The target, an ASCH domain-containing protein from Pediococcus cellicola: MLRLLSSTTPQVNSRKLSRASSEIAIPPTPCLIFLSYPTCFVHFFSSSCYTTVIKYTKIGMIIMTTSAEHMWDSFSTSHNLTNKTFQTRWFGEQSDPAAITELTNKILAGDKISTSKPLAYYSSEGEQIPQPGDYYVLLNADMHPVGIIETVVSELIPFLRVSAEHAYNEAEGDRTLADWQARSQAKFTTQMKQFDRQFSTNDPIVCEVIKLVYKD

The starting design, a 91-residue helical minibinder: MDYDLLFDQYNQRGDEGQYYYFFFRVYEDLALDAYDDGDDDAEYYLDEMRDYIDYYEDYYDENASSDEDHLEAYYKMMRTRYRKLYRAYLE

Co-folded model of the target and the binder:
Amino acid sequence: MLRLLSSTTPQVNSRKLSRASSEIAIPPTPCLIFLSYPTCFVHFFSSSCYTTVIKYTKIGMIIMTTSAEHMWDSFSTSHNLTNKTFQTRWFGEQSDPAAITELTNKILAGDKISTSKPLAYYSSEGEQIPQPGDYYVLLNADMHPVGIIETVVSELIPFLRVSAEHAYNEAEGDRTLADWQARSQAKFTTQMKQFDRQFSTNDPIVCEVIKLVYKD
Amino acid sequence: MDYDLLFDQYNQRGDEGQYYYFFFRVYEDLALDAYDDGDDDAEYYLDEMRDYIDYYEDYYDENASSDEDHLEAYYKMMRTRYRKLYRAYLE
Repeated sequence: MLRLLSSTTPQVNSRKLSRASSEIAIPPTPCLIFLSYPTCFVHFFSSSCYTTVIKYTKIGMIIMTTSAEHMWDSFSTSHNLTNKTFQTRWFGEQSDPAAITELTNKILAGDKISTSKPLAYYSSEGEQIPQPGDYYVLLNADMHPVGIIETVVSELIPFLRVSAEHAYNEAEGDRTLADWQARSQAKFTTQMKQFDRQFSTNDPIVCEVIKLVYKD
Repeated sequence: MDYDLLFDQYNQRGDEGQYYYFFFRVYEDLALDAYDDGDDDAEYYLDEMRDYIDYYEDYYDENASSDEDHLEAYYKMMRTRYRKLYRAYLE
């Protein structure tokens, strides 16, 4: 069964590619998610075709990792950040690429500078909470790098105490606090259901301010 | 708010600035609650908020010689929140 990762979940950078001769093992889960090939399985059942599909899947993962690394290396060298590492990140669900495109464009335009997610989501996924000074290569709906963002603020705020400024800066709907509360309560409830957990408006929210520091 | 959760969140990396920010958040919550309740302690909590802004400022001044965007972001955020709450309390 294939699990799609949330777009607000940072992906671990795969800088260390597995060593292989001419045959390349199937990469980790993100590559399988990136390549929807397996659902078509054309030519899968001959050993030659099966090896070819595995090879292209591995090559697709290598190209994606190299492209993000290239962007990071260029940016970090020119900004004296070579002592820092990065992760990849996207916003929205992979099951809804149009939403990823919309949110990505808002970040690239400077309209969206805040994002939020329940604290319980991070513990349920086993994902590290973004910290101030963390860098991310921003991926679009096709999982291609399009920019670099920095988390400049990461706060734990009770849902009911999230500010109108944060709501405005999430750049969704009419940007009011009331609209943000309604949208986010529904979104967080759906997100937590995938872990068989409930969301309460008394729950703490990880609220970030993000800064676009490079645009391709 | 569970202050143990706040402490763990802001002090994961031993960052001195995040330590001052944690106490700023504690006193901000106390000041907001005292203000809402008409509690005379609101001014004391506002004074504590300001003290932790001053501690953060000293840390920021010593450490903001590089591209440390998040240091400036937290400092400005703390000052803005303090000024808004202080004005609301006095009005």

The site centred on a target strand running through V153, S154, E155 and L156, with Q131, P132, R161 and K211 around it. The binder faced it with helices 1, 2 and 4. All structures and effects on binding described here were computed, and none was measured. Each design was built from, and compared with, the best so far, called the reference. Mutations always refer to the binder.

## Design 1: Y74→L

Y74, in helix 4, lay against target P132 and V153 and hydrogen-bonded to the backbone of S154. The predicted effect of Y74→L was to weaken binding greatly. No reliable complex emerged. Leucine is hydrophobic but lacks tyrosine's ring and hydroxyl, so the position probably needed one or both.

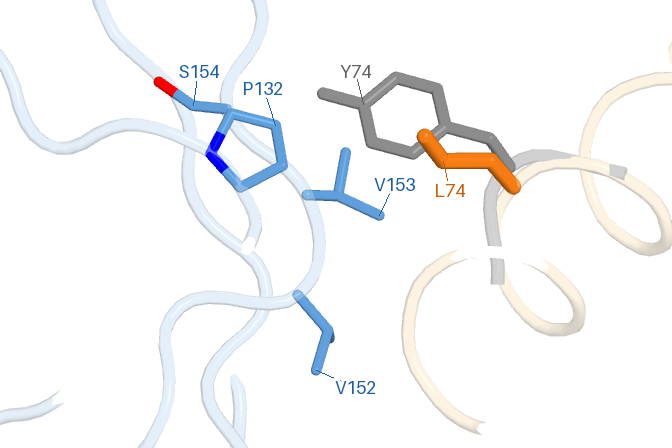
Y74→L overlaid on the reference pose near target P132, V153 and S154, with the old side chain gray, the new one orange and the target blue. Only one of the repeated predictions is pictured each time, with dashes for its possible hydrogen bonds; the discussion ignores those that don't recur across predictions.

## Design 2: M1→V + D33→E + D69→Q

M1 rested on target P158, and D33 had no regular partner. D69 formed a salt bridge with target K211, close to the like-charged E150. This variant was dropped, with far worse predicted binding. Its placement was uncertain. Losing the bridge or shortening residue 1 may have mattered, but neither was tested alone.

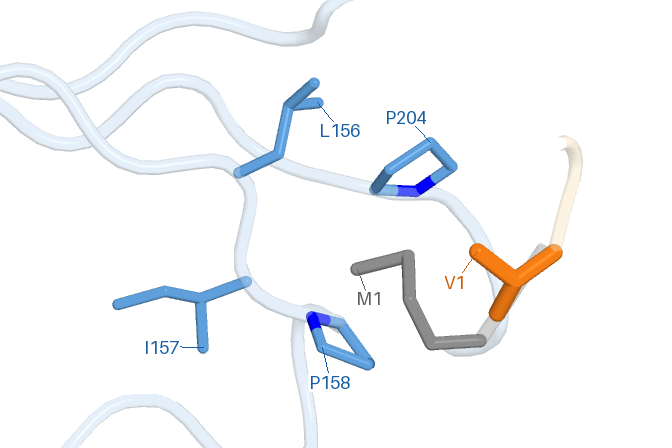
M1→V overlaid on the reference pose near target L156, I157 and P158.

## Design 3: Q9→R + L32→Y + Y74→R

Q9, in helix 1, hydrogen-bonded to target S154 and leaned on L156. L32 grazed target R161, while Y74 bore on P132, V153 and S154. In the prediction, the variant looked like a far worse binder than the reference. It had no dependable pose. Removing Y74 again could explain this, though the other mutations may have contributed.

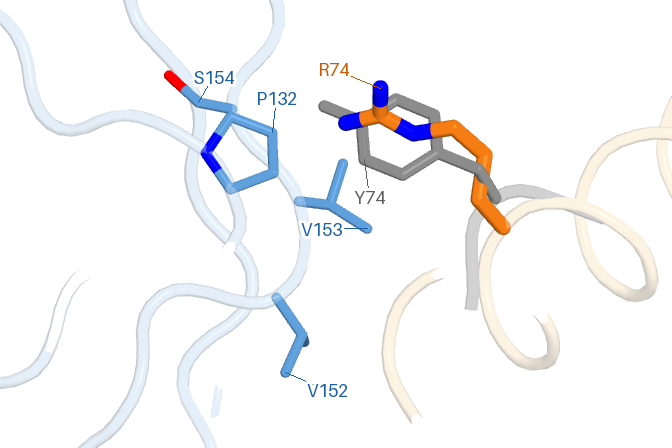
Y74→R overlaid on the reference pose near target P132, V153 and S154.

## Design 4: D8→E + D69→E + M77→I

D8 had no lasting target contact, D69 paired with target K211, and M77 touched target V153 and E155. The variant showed a large gain in predicted affinity and became the reference.

E69 kept the salt bridge and also lay against K211, though still near E150. I77 touched only V153, and E8 remained unengaged. Binder Q9 gained a hydrogen bond to the target's S154 backbone, while binder H70 lost touch with G133. Glutamate's extra reach and isoleucine's compact fit on valine are both plausible reasons, but their shares could not be separated.

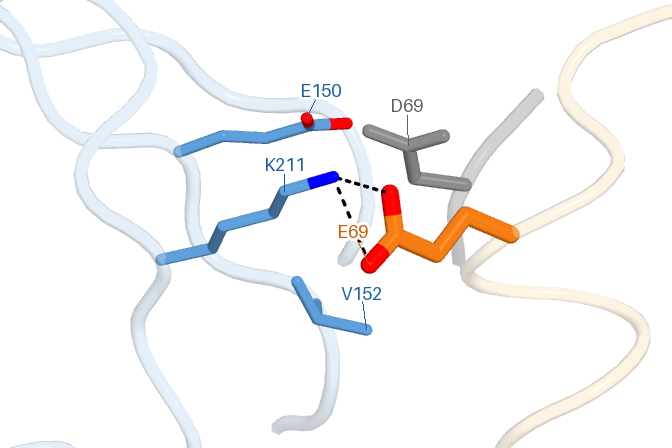
D69→E beside target E150, V152 and K211.

## Design 5: D67→G

D67 sat in a loop without a steady target partner. The computed call was that binding stayed about flat, so the reference stood. Glycine made no contact either, suggesting that this side chain mattered little to recognition.

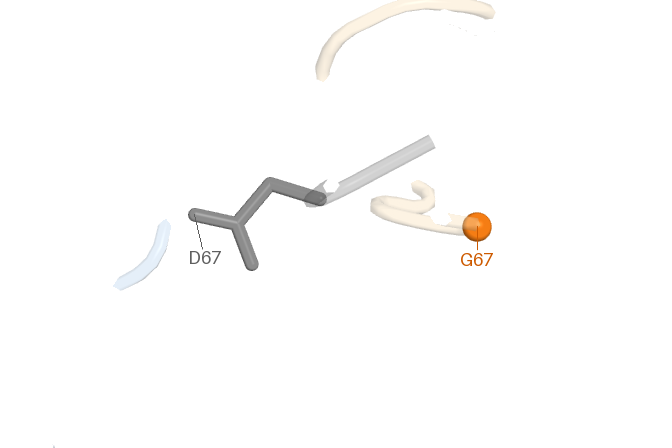
D67→G, with the old binder overlaid on the new pose and no target residue close enough to draw.

## Design 6: L5→E + Q18→L + R25→D

L5 rested on target L119, and Q18 brushed P132. R25, in helix 2, hydrogen-bonded to the target's L156 backbone. Next to the reference, the variant was predicted to bind far worse. No convincing arrangement was found. Glutamate suits a leucine neighbour poorly, and aspartate cannot replace arginine as a hydrogen-bond donor, so either could have contributed.

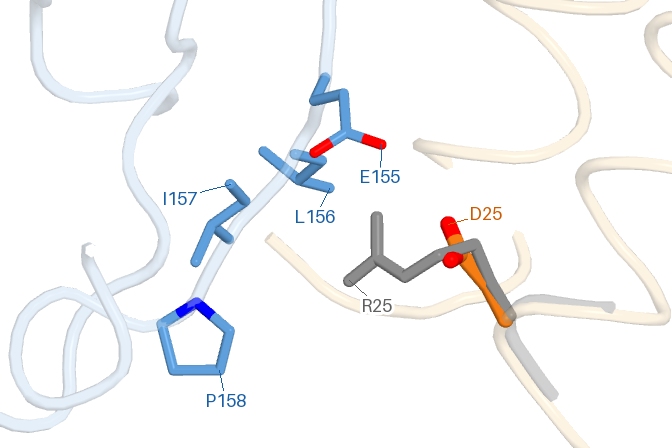
R25→D overlaid on the reference pose near target E155, L156 and I157.

## Design 7: Q9→K + R25→Y + D29→S

Q9 and R25 hydrogen-bonded to the target strand, and D29 formed a salt bridge with target R161. Together, the mutations sharply weakened predicted binding.

The binder moved. K9 met target S123, Y25 leaned on L156 without the hydrogen bond, and S29 found no partner. Binder M1 and L5 lost their holds on P158 and L119. New hydrogen bonds from binder Y10 apparently did not compensate.

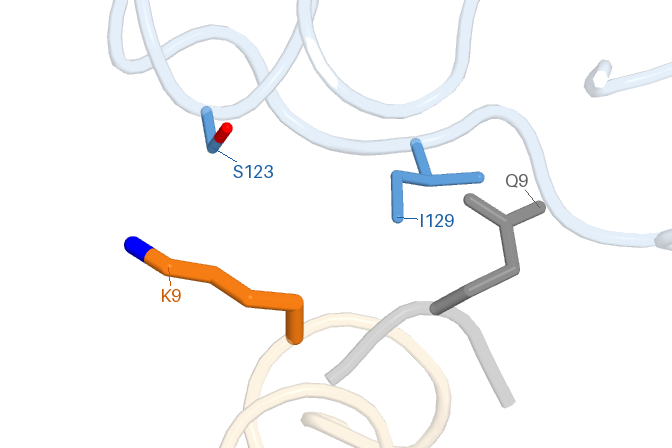
Q9→K near target S123 and I129, with the old binder overlaid on the new pose.

## Design 8: Q18→S + R25→M + R81→K

Q18 skimmed target P132, R25 bonded to the L156 backbone, and R81 formed a salt bridge with E155. The variant was set aside, as it was expected to bind far worse. Its docking was unresolved. Methionine cannot donate R25's hydrogen bond, and lysine keeps R81's charge with less reach, so either loss may have counted.

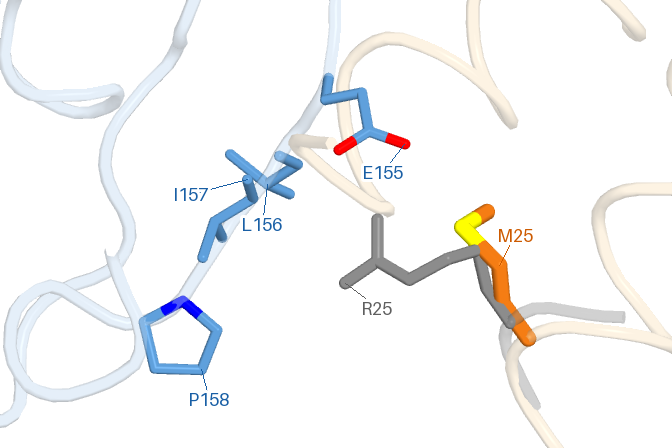
R25→M overlaid on the reference pose near target E155, L156 and I157.

## Design 9: F7→Y

F7, in helix 1, had no consistent contact with the target. The modelled variant looked neither better nor worse than the reference and was not kept. The pose shifted, but Y7 also stayed unengaged, presumably leaving its hydroxyl nothing to add.

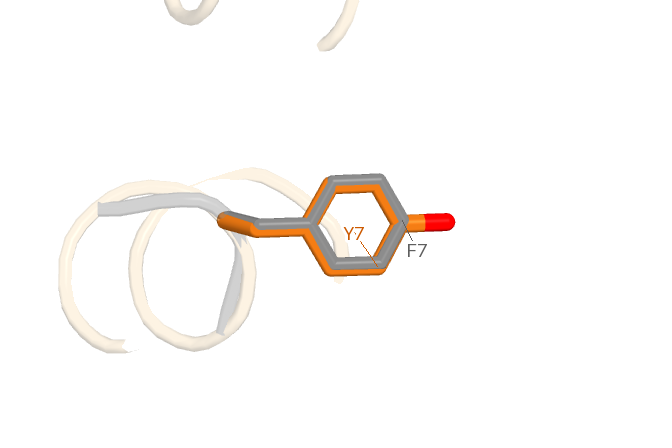
F7→Y, with the old binder overlaid on the new pose and no target residue within drawing range.

## Design 10: M1→G + Q12→K + D29→K

In the reference, M1 lay across target L156, I157 and P158, Q12 touched Q131, and D29 paired with R161. The result was a large loss in computed affinity. The complex could not be placed with confidence. Glycine removed a hydrophobic side chain and K29 reversed a charge facing arginine, both plausible costs.

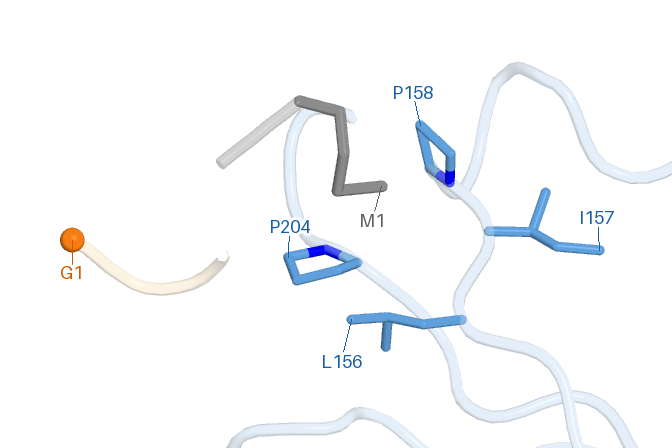
M1→G overlaid on the reference pose near target L156, I157 and P158.

## Design 11: Q9→A + R25→K + E69→I

Q9 bonded to target S154, R25 to the L156 backbone, and E69 to K211. Here the call was that predicted binding went down.

In a shifted pose, A9 still touched target L156, K25 only grazed E155, and I69 lay on E150 and V152. Binder Q12 gained contact with Q128 and a hydrogen bond to Q131. These gains seemingly fell short of replacing the original polar links.

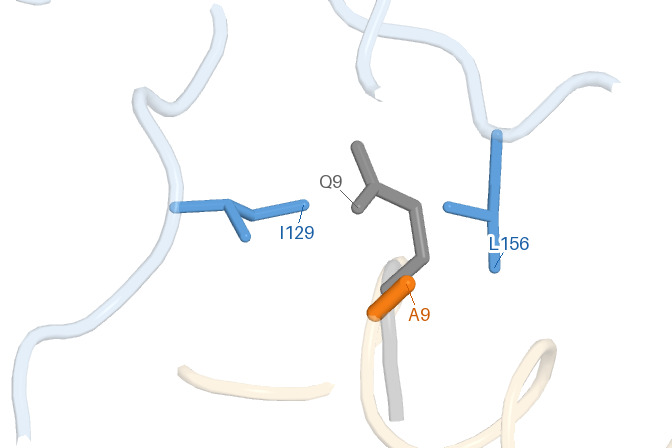
Q9→A near target I129 and L156, with the old binder overlaid on the new pose.

## Design 12: Q12→I

Q12, in the loop after helix 1, rested against target Q131. Relative to the reference, the variant was modelled as binding far worse.

I12 made only glancing contact with target Q128, I129 and Q131. The binder shifted, and its Q9 lost both the S154 backbone bond and contact with L156. A branched, nonpolar residue may have fitted this partly polar loop badly and unsettled the nearby anchor.

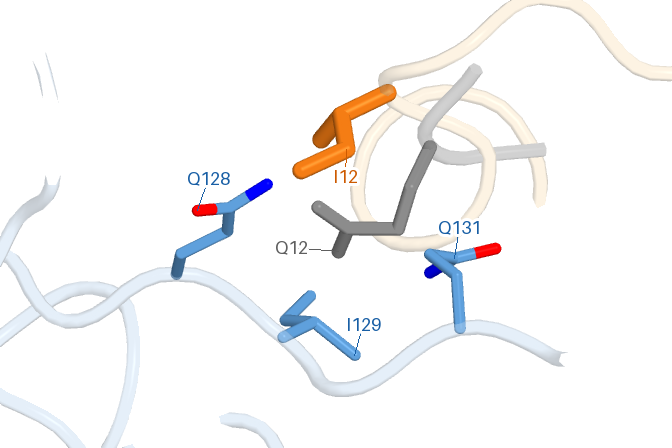
Q12→I near target Q128, I129 and Q131, with the old binder overlaid on the new pose.

## Design 13: Q9→D + Q18→S + E69→K

Q9 engaged target S154 and L156, Q18 lightly touched P132, and E69 paired with K211. These mutations were predicted to weaken binding severely. No trustworthy pose resulted. K69 might have suited target E150, but it would face a like charge in K211, and the shorter D9 may have failed to reach the strand.

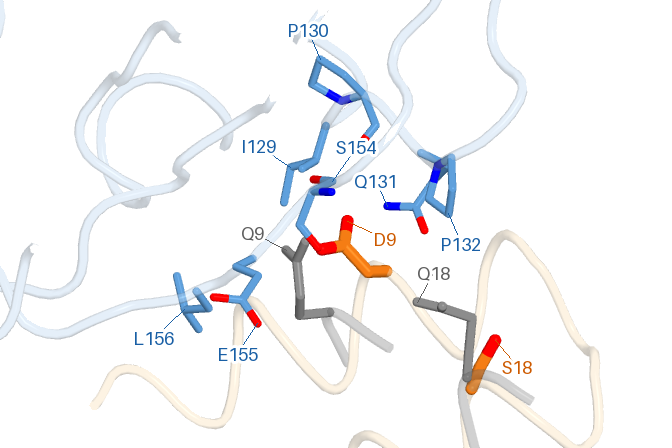
Q9→D + Q18→S overlaid on the reference pose near target Q131, P132, S154 and L156.

## Design 14: L5→A + R13→N + E28→Q

L5 contacted target L119. R13 lay along target Q131 and formed a salt bridge with D134, while E28 just reached R161. The variant was discarded, with much poorer predicted binding.

The pose changed, leaving A5 brushing target L156, N13 brushing Q131 and Q28 unpartnered. The shorter side chains had given up the L119 contact and the D134 bridge, which probably explained much of the loss.

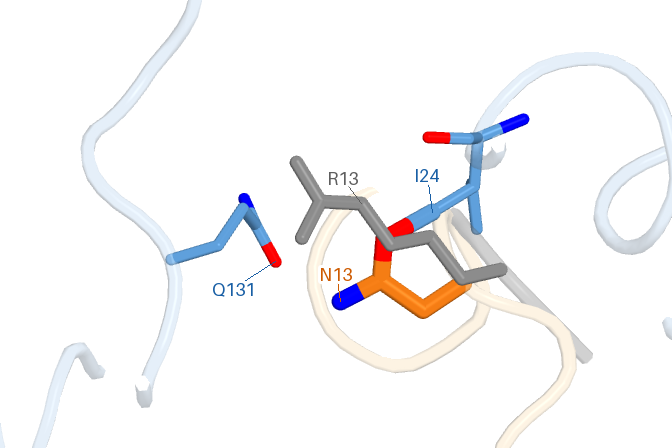
R13→N near target I24 and Q131, with the old binder overlaid on the new pose.

## Design 15: Q9→H

Q9 hydrogen-bonded to the side chain and backbone of target S154 and touched L156. The variant looked like a better binder in the prediction and became the reference.

H9 kept those hydrogen bonds while lying against target S154, E155, L156 and V206. The pose adjusted, and binder Y10 gained a hydrogen bond to E155. Histidine probably helped by combining glutamine's hydrogen bonding with the broader face of a ring.

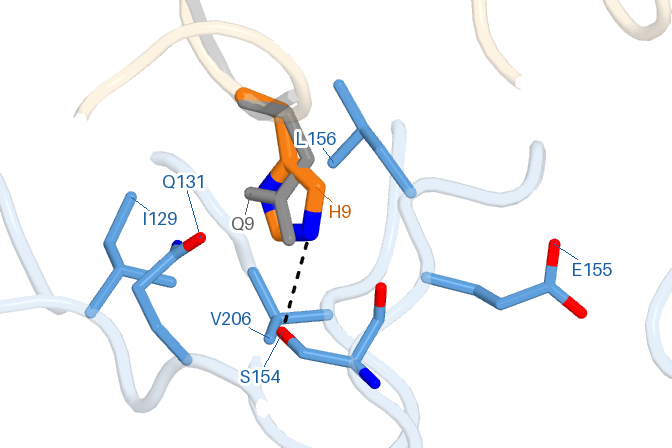
Q9→H among target S154, E155, L156 and V206.

## What the target wants

The best design carried D8→E + Q9→H + D69→E + M77→I. It had a confidently modelled interface and was predicted to bind far better than the start.

Its sequence: MDYDLLFEHYNQRGDEGQYYYFFFRVYEDLALDAYDDGDDDAEYYLDEMRDYIDYYEDYYDENASSDEEHLEAYYKIMRTRYRKLYRAYLE

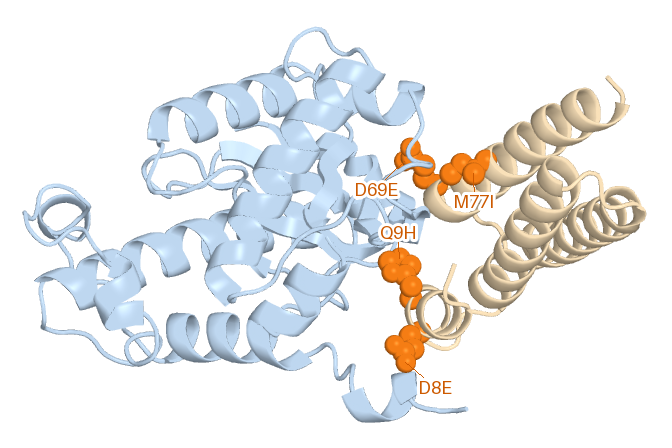
The final complex, with the target pale blue, the binder pale orange and the mutated side chains as orange spheres.

The predictions favored side chains that both covered the target strand and hydrogen-bonded to it. Single mutations gave the clearest evidence, supporting histidine over glutamine at binder position 9, tyrosine over leucine at 74 and glutamine over isoleucine at 12. Positions 7 and 67 tolerated the changes tried.

Combined mutations suggested keeping arginine at 25 for the target's L156 backbone, and complementary charges at 13 for D134, 29 for R161, 69 for K211 and 81 for E155. They also pointed to hydrophobic residues at 1, 5 and 77, facing target P158, L119 and V153. Binder L6, Y10, Y21 and H70 contributed contacts but were never varied.

Overall, the predictions argued against shortening the contacting side chains, neutralizing or reversing paired charges, and trading hydrogen bonds to the strand for nonpolar contact alone.